The target, a bacterial response regulator: MADKKILVVDDEVHIRMLYQEELETEGYTVALSDGREPILDVIDREKPLAVVLDIKLGTDLSGLDLLQQIRTREKTLPVILSTAYDSFQHDLKSIAADFYVVKSVDLSELKTKVALAVERAKAFVA

The starting design, a 72-residue helical minibinder: SLEAEFRSLPERTQRALRRILAFAQEVYRSLLETDGLSRAEAQAAIREFLNKLLDSDPPGIKRYILSRVFNQ

Co-folded model of the target and the binder:
């Protein structure tokens, strides 16, 4: 049984299912959110070691706004921004994230960044 | 052809595509058989998923997956 919980936030149900399947194969436990519930409430309930956060969460919600909400309280919780856009790194709000992944058919980058986030989280537990 | 275009991709990309294709095929089957969606509704759902997943990828990748999932 996996000892590490990852929170995946994406408004598209099949992307959440895909990411869950891929990360569970790597040995993680995965919690899912569509972004509608307040993010700090989800974090309190699920207590994830890291968050994979989509920037585009529908027409009215930005993952960058959720990232800012997370950072008002969670200073060291690793956050991986996941997006279809490769130029979002110039947005000043994205500086608050620890890692970035451009969505792709190849999920190896996602898996690599989740592993790095988990290692960073372990370093802060001490 | 779509198949020739697929075979011209790097092997790592071909492997990743096969994995996504298998996932999309299972989702499509489940939408039709378990959820009872019409063919049109199930196809729309697959397109929405792939549009969000592959917006930055070359458009031929999406066309290839759609072709194989829908049995063009």
């Amino acid at each position: 049984m996996a000892d590490k919980k990852i929170l995946v936030v994406d408004d598209e149900v099949h992307i959440r299912m895909l990411y869950q399947e891929e990360l569970e194969t790597e040995g993680y436990t995965v919690a899912l959110s569509d972004g509608r519930e307040p993010i700090l409430d989800v974090i309190d309930r699920e207590k994830p070691l890291a968050v994979v956060l989509d920037i585009k969460l529908g027409t009215d919600l930005s993952g960058l706004d959720l990232l800012q909400q997370i950072r008002t309280r969670e200073k060291t919780l690793p956050v991986i921004l996941s997006t279809a856009y490769d130029s979002f790194q110039h947005d000043l709000k994205s500086i608050a994230a620890d890692f970035y992944v451009v969505k792709s058919v190849d999920l190896s980058e996602l898996k690599t960044k989740v592993a790095l986030a988990v290692e960073r989280a372990k370093a802060f537990v001490a | 052809s779509l198949e020739a275009e697929f075979r011209s991709l790097p092997e790592r990309t071909q492997r990743a595509l096969r994995r996504i294709l298998a996932f999309a095929q299972e989702v499509y089957r489940s939408l039709l058989e378990t959820d009872g969606l019409s063919r049109a509704e199930a196809q729309a759902a697959i397109r929405e998923f792939l549009n969000k997943l592959l917006d930055s990828d070359p458009p031929g990748i999406k066309r290839y997956i759609l072709s194989r999932v829908f049995n063009q």

The site on the target includes a helix bearing H14, I15, M17 and L18, an acidic cluster of D10, D11, E12 and D54, and loops carrying A84, Y85 and K103 through D106. The binder faces it with helices 2 and 3 and the loop after helix 3.

All structures and effects on binding described here come from computation, not experiment. Each candidate is built on the current lead, initially the starting design, and compared with it.

Problem: What happens with I20F in binder helix 2 and F49I in helix 3?

Solution: The candidate is far inferior by the score. F20 keeps the isoleucine's contacts with target L18 and V105, but I49 no longer reaches target I15 and L18, and binder L53 also loses L18. Poorer hydrophobic coverage of the target helix is a likely cause, though either substitution could contribute.

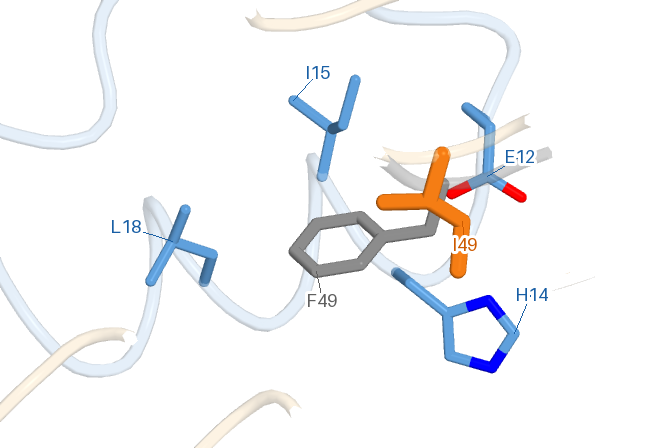
F49I beside target E12, H14, I15 and L18, with the old side chain gray, the new one orange and target residues blue. Only one of the repeated predictions is pictured each time, with dashes for its possible hydrogen bonds; the text goes by what most predictions agree on, which may be fewer bonds.

Problem: How does F23N in helix 2 fare together with F49M?

Solution: Predicted binding is much weaker. In the current lead, F23 lies against target M17, L18 and E21, and F49 against target E12, H14, I15 and L18. The candidate cannot be placed reliably, perhaps because replacing both rings removes too much nonpolar surface.

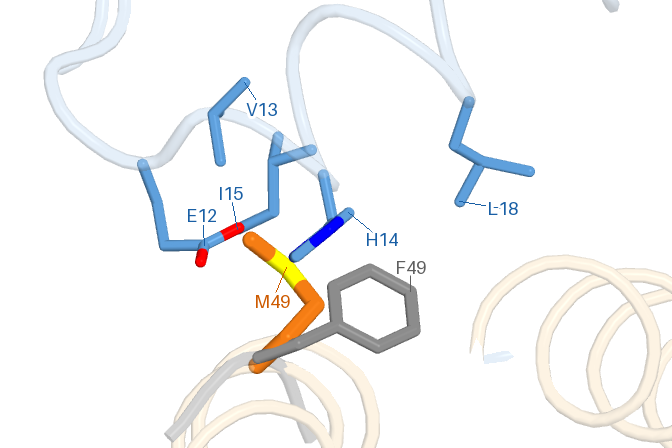
F49M, overlaid on the earlier design's pose, with target E12, H14, I15 and L18.

Problem: What follows from R12N in helix 2 and K52Y in helix 3?

Solution: This pair is expected to bind far more weakly. R12 forms a salt bridge with target D106, and K52 with target D10, D11 and D54. The new contacts are uncertain, but neither replacement has a positive charge to offer those carboxylates.

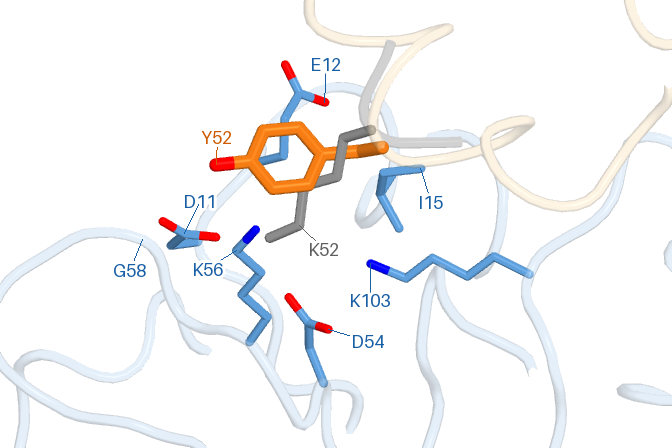
K52Y among target D11, E12, I15, D54, K56 and K103.

Problem: What does I20T do alone?

Solution: By the score, it is far inferior. Threonine keeps contact with target V105 and adds a hydrogen bond to its backbone, but loses target L18. The bond apparently cannot make up for a smaller, more polar side chain between hydrophobic neighbours.

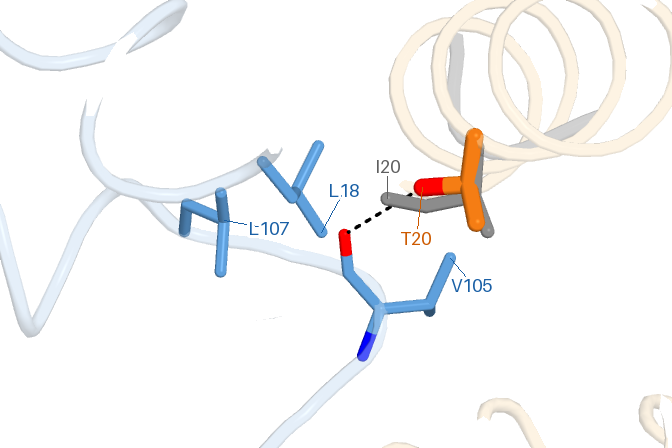
I20T with target L18, V105 and L107.

Problem: How does I20L fare with R68K in helix 4?

Solution: Predicted binding is about the same, so the starting design remains the current lead. Leucine meets target L18 and V105 as isoleucine does, and neither residue at 68 has a lasting target contact. Binder L53 gains target I15 and K103, and binder L54 gains target S104, without evident benefit.

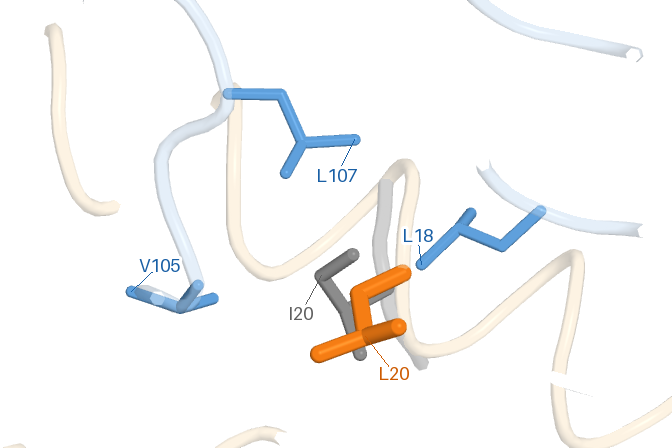
I20L with target L18, V105 and L107.

Problem: What if I20L comes with D55L, in the loop after helix 3?

Solution: The candidate is superior by the score and becomes the current lead. L20 retains target L18 and V105, while L55 adds target Y85 to the aspartate's contact with A84. Binder D57 gains a hydrogen bond to target S104, and both it and binder I61 now meet target V105. Since I20L makes little difference alongside R68K, the loop substitution may matter more, but it is not tested alone.

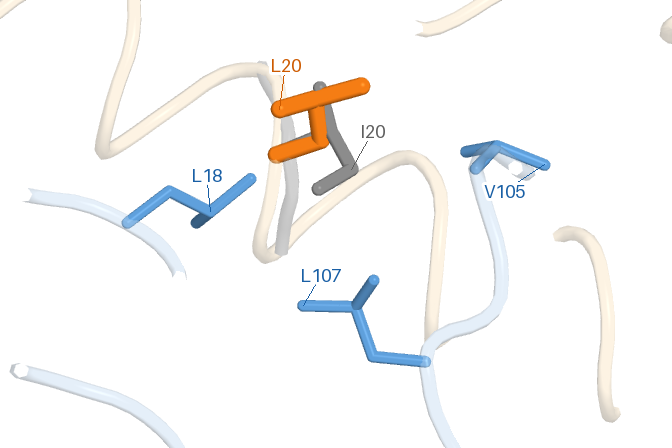
I20L near target L18, V105 and L107.

Problem: What is the effect of L55A at that same loop position?

Solution: It is predicted to bind more tightly, and A55 is carried forward. Alanine only grazes target A84 and Y85, where leucine makes fuller contact, and binder L20 loses target L18. These contacts do not explain the gain; a small residue may simply suit the loop.

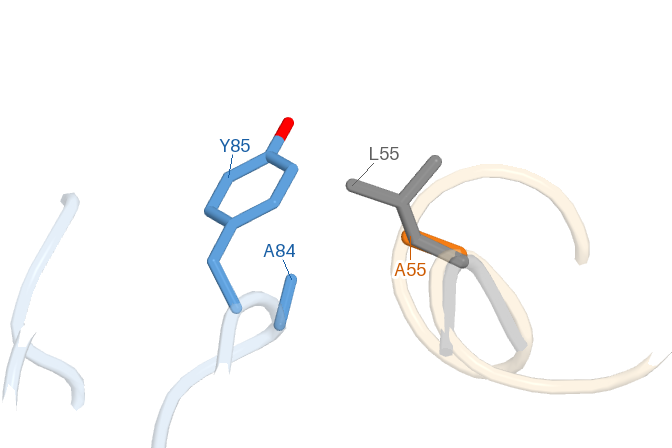
L55A beside target A84 and Y85.

Problem: How do F23Y and A55M compare with the current lead?

Solution: Together they are inferior by the score. Y23 hydrogen-bonds to the backbone of target H14 and L18 and touches E21, but gives up the phenylalanine's contact with M17. M55 restores fuller contact with target A84 and Y85. The cost could lie in burying a hydroxyl, in returning bulk to the loop, or in both.

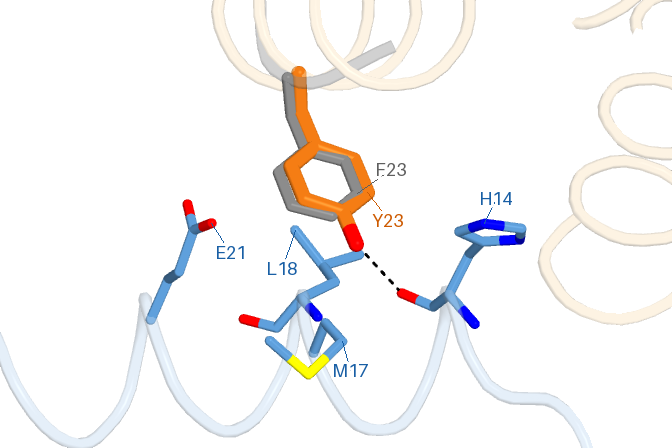
F23Y with target H14, M17, L18 and E21.

Problem: What comes of combining F49M with the loop substitution D57E?

Solution: Modelled binding weakens greatly, and no dependable arrangement of the complex emerges. In the current lead, F49 covers target E12, H14, I15 and L18, while D57 fits against target S104 and V105 and bonds to the latter's backbone. A flexible methionine or a longer acid could upset these fits.

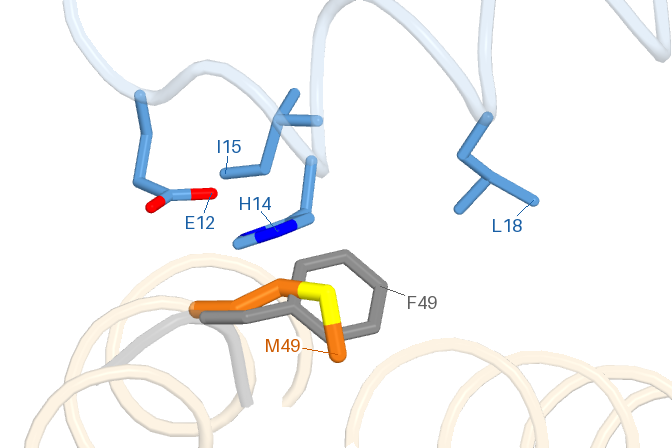
F49M with target E12, H14, I15 and L18.

Problem: How does the loop respond to S56G?

Solution: The candidate is predicted to bind more weakly. Serine's hydrogen bond to the backbone of target A84 gives way to a marginal contact, and binder D57 loses its packing against target S104 and V105. Glycine lacks a hydroxyl and adds flexibility, which probably loosens the loop.

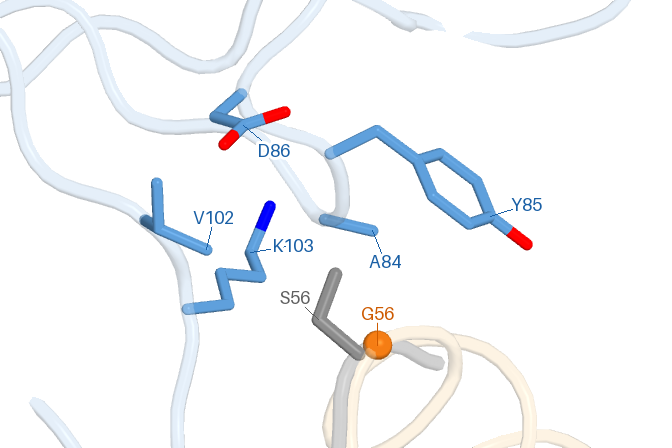
S56G near target A84, Y85, D86, V102 and K103.

Problem: What do A16L and R19P do in helix 2?

Solution: They leave the design far inferior by the score, with its position on the target unresolved. A16 sits against target V105 and D106, where leucine may be crowded. Proline cannot form R19's salt bridge to target E22 and tends to break helices.

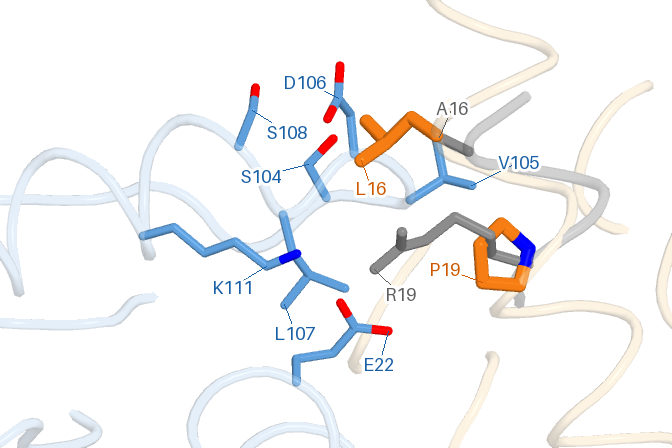
A16L and R19P, overlaid on the earlier design's pose, with target E22, V105, D106 and K111.

Problem: What about L17T and V27A, also in helix 2?

Solution: Tighter binding is predicted, and both substitutions enter the current lead. T17 retains little of leucine's contact with target V105, while A27 still meets target H14. Binder F23 gains target H14, L53 gains target S104, and A55 settles against target A84. Smaller side chains may let the binder seat more closely, though neither substitution can be credited alone.

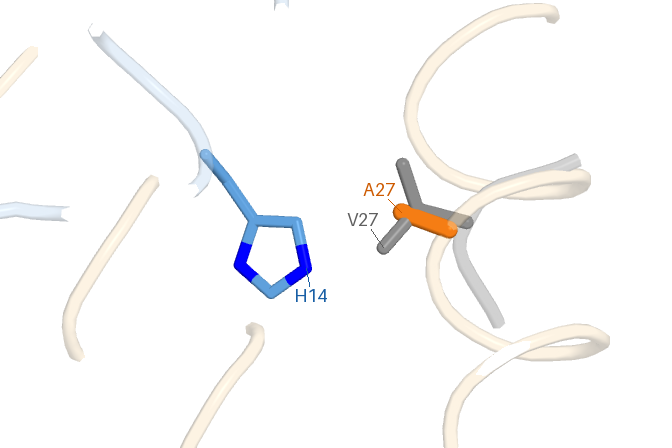
V27A beside target H14.

Problem: How does D57S in the loop compare?

Solution: The two designs are about level by the score, and D57 stays. Aspartate hydrogen-bonds to target S104 and the backbone of V105, whereas serine only brushes target K103, S104 and V105. Those bonds seem to add little net benefit, perhaps because a carboxylate is costly to withdraw from water.

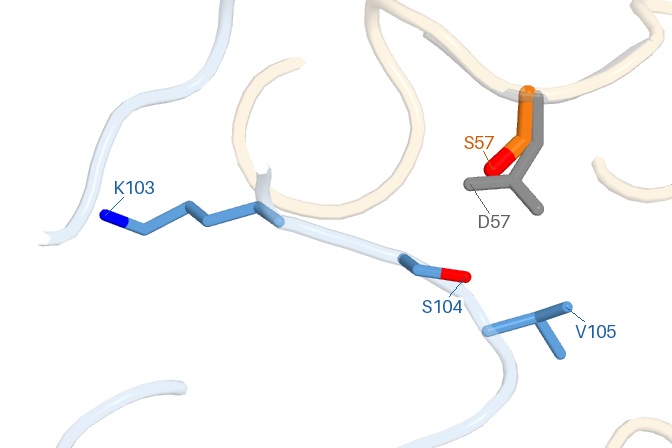
D57S with target K103, S104 and V105.

Problem: And D57L at the same position?

Solution: Expected binding is much weaker. Leucine loses the aspartate's hydrogen bonds and scarcely reaches target V105. Binder S56 also loses its bond to target A84, I61 leaves target V105, and L53 trades target S104 for K103. Given that serine is tolerated, a bulky nonpolar residue here probably disturbs the whole loop.

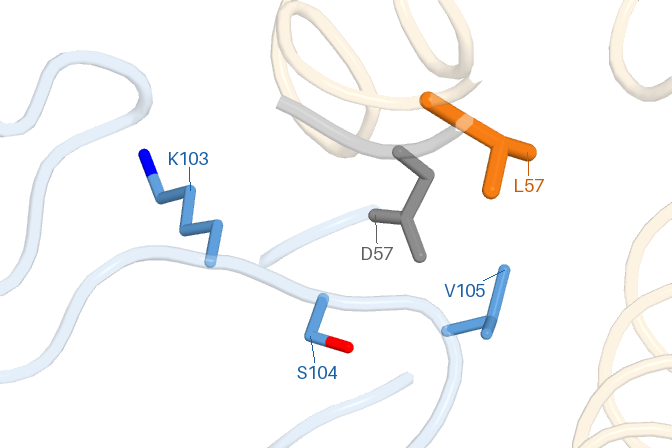
D57L with target K103, S104 and V105.

Problem: What results from F49D together with S56M?

Solution: The score marks this candidate as far inferior. D49 hydrogen-bonds to target H14 but abandons I15 and L18, and both it and binder E48 put negative charge near target E12. M56 exchanges the bond to target A84 for contacts with Y85 and V102. Repulsion, lost hydrophobic cover and a lost loop anchor may all contribute.

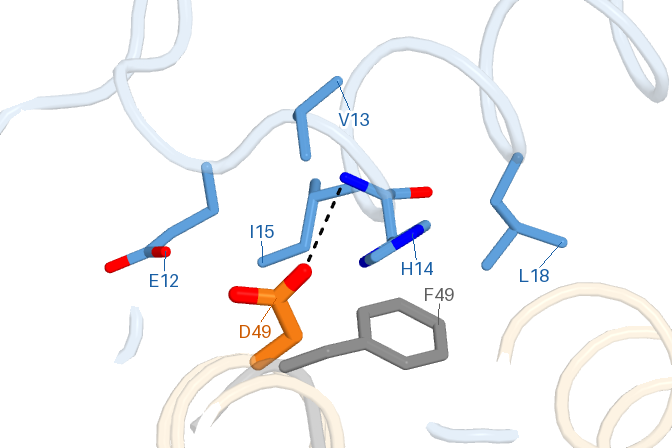
F49D with target E12, H14, I15 and L18.

Problem: What does F49Y do on its own?

Solution: It is predicted to bind far more weakly. Tyrosine keeps target E12, H14 and I15 but loses L18, and binder L53 loses target S104. As the only addition is a hydroxyl, this spot appears to need both the shape and the nonpolar character of phenylalanine.

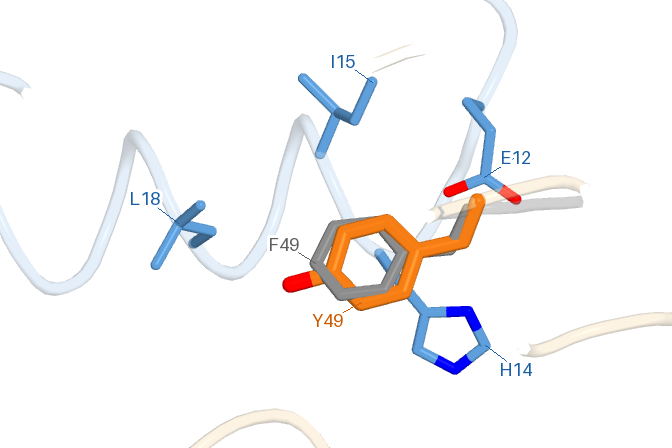
F49Y with target E12, H14, I15 and L18.

Problem: How do T17Y in helix 2 and L53V in helix 3 fare?

Solution: The pair is far inferior by the score. Y17 makes more contact with target V105 than threonine does, but V53 only skims target I15, L18 and S104, which leucine contacts fully. Binder A55 loses target Y85, and D57 loses target S104. Valine may be too short, and tyrosine may be too large.

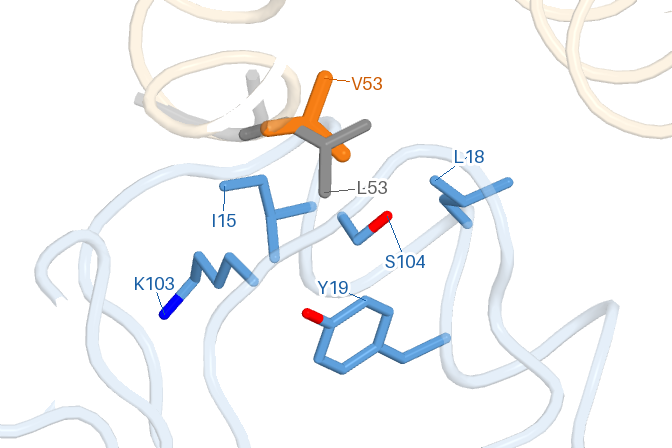
L53V with target I15, L18, Y19, K103 and S104.

Problem: What is the effect of T17F alone?

Solution: Computed binding is much weaker. Like threonine, phenylalanine hardly meets target V105, and binder A55 loses target A84. So small a change in contacts does not explain the size of the drop, although a ring here might alter how the binder sits.

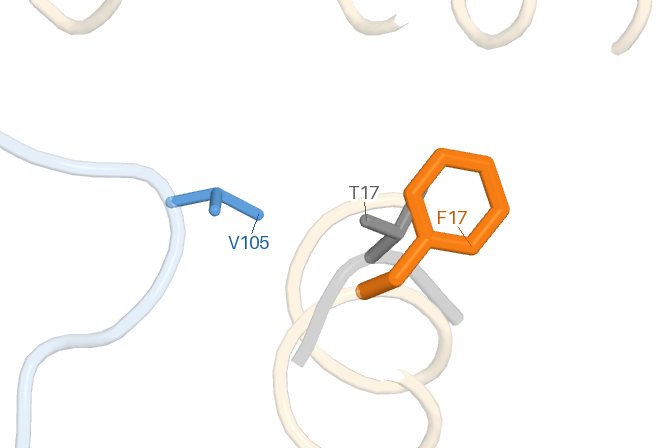
T17F beside target V105.

Problem: What happens with A27N in helix 2?

Solution: Predicted binding is essentially unchanged, and the current lead keeps A27. Asparagine touches target H14 as alanine does, while binder K52 loses its packing against target K103. Position 27 seems able to accept a modest polar side chain.

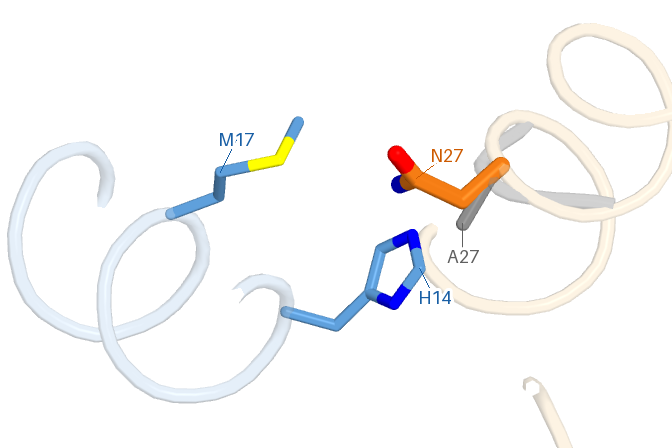
A27N with target H14 and M17.

The best design of the series carries L17T, I20L, V27A and D55A. It is far superior to the starting design by the score, and its interface is predicted with confidence.

Its sequence: SLEAEFRSLPERTQRATRRLLAFAQEAYRSLLETDGLSRAEAQAAIREFLNKLLASDPPGIKRYILSRVFNQ

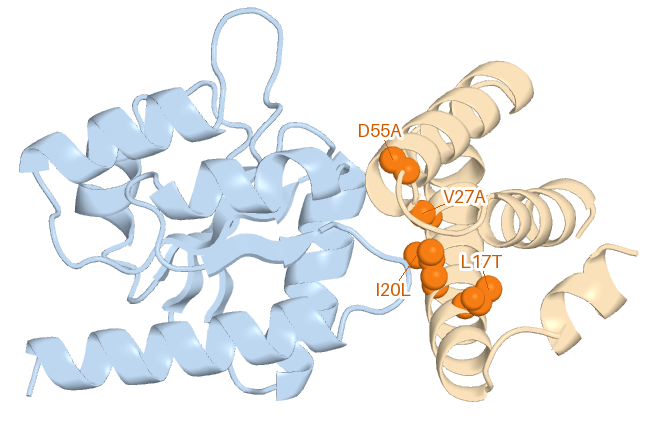
The whole final complex, with the target pale blue, the binder pale orange and the side chains that differ from the start as orange spheres.

The predictions favor a binder that covers target H14, I15, M17 and L18 with well-fitted hydrophobic side chains: phenylalanine at 23 and 49, and leucine at 53. The case is clearest at 49, where even tyrosine is costly, while 23 and 53 change only in paired substitutions. Binder position 20, against target V105, suits leucine or isoleucine. The favored designs also keep K52 at the target's acidic cluster and R12 at target D106, though these two are only tested together.

Around this core, the predictions favor compact residues: threonine at 17, alanine or asparagine at 27, alanine at 55, serine at 56 to bond with the backbone of target A84, and aspartate or serine at 57. They argue against aromatic rings at 17, threonine at 20, glycine at 56 and leucine at 57. On the weaker evidence of paired substitutions, they also discourage an acid at 49 beside target E12 and a proline within helix 2.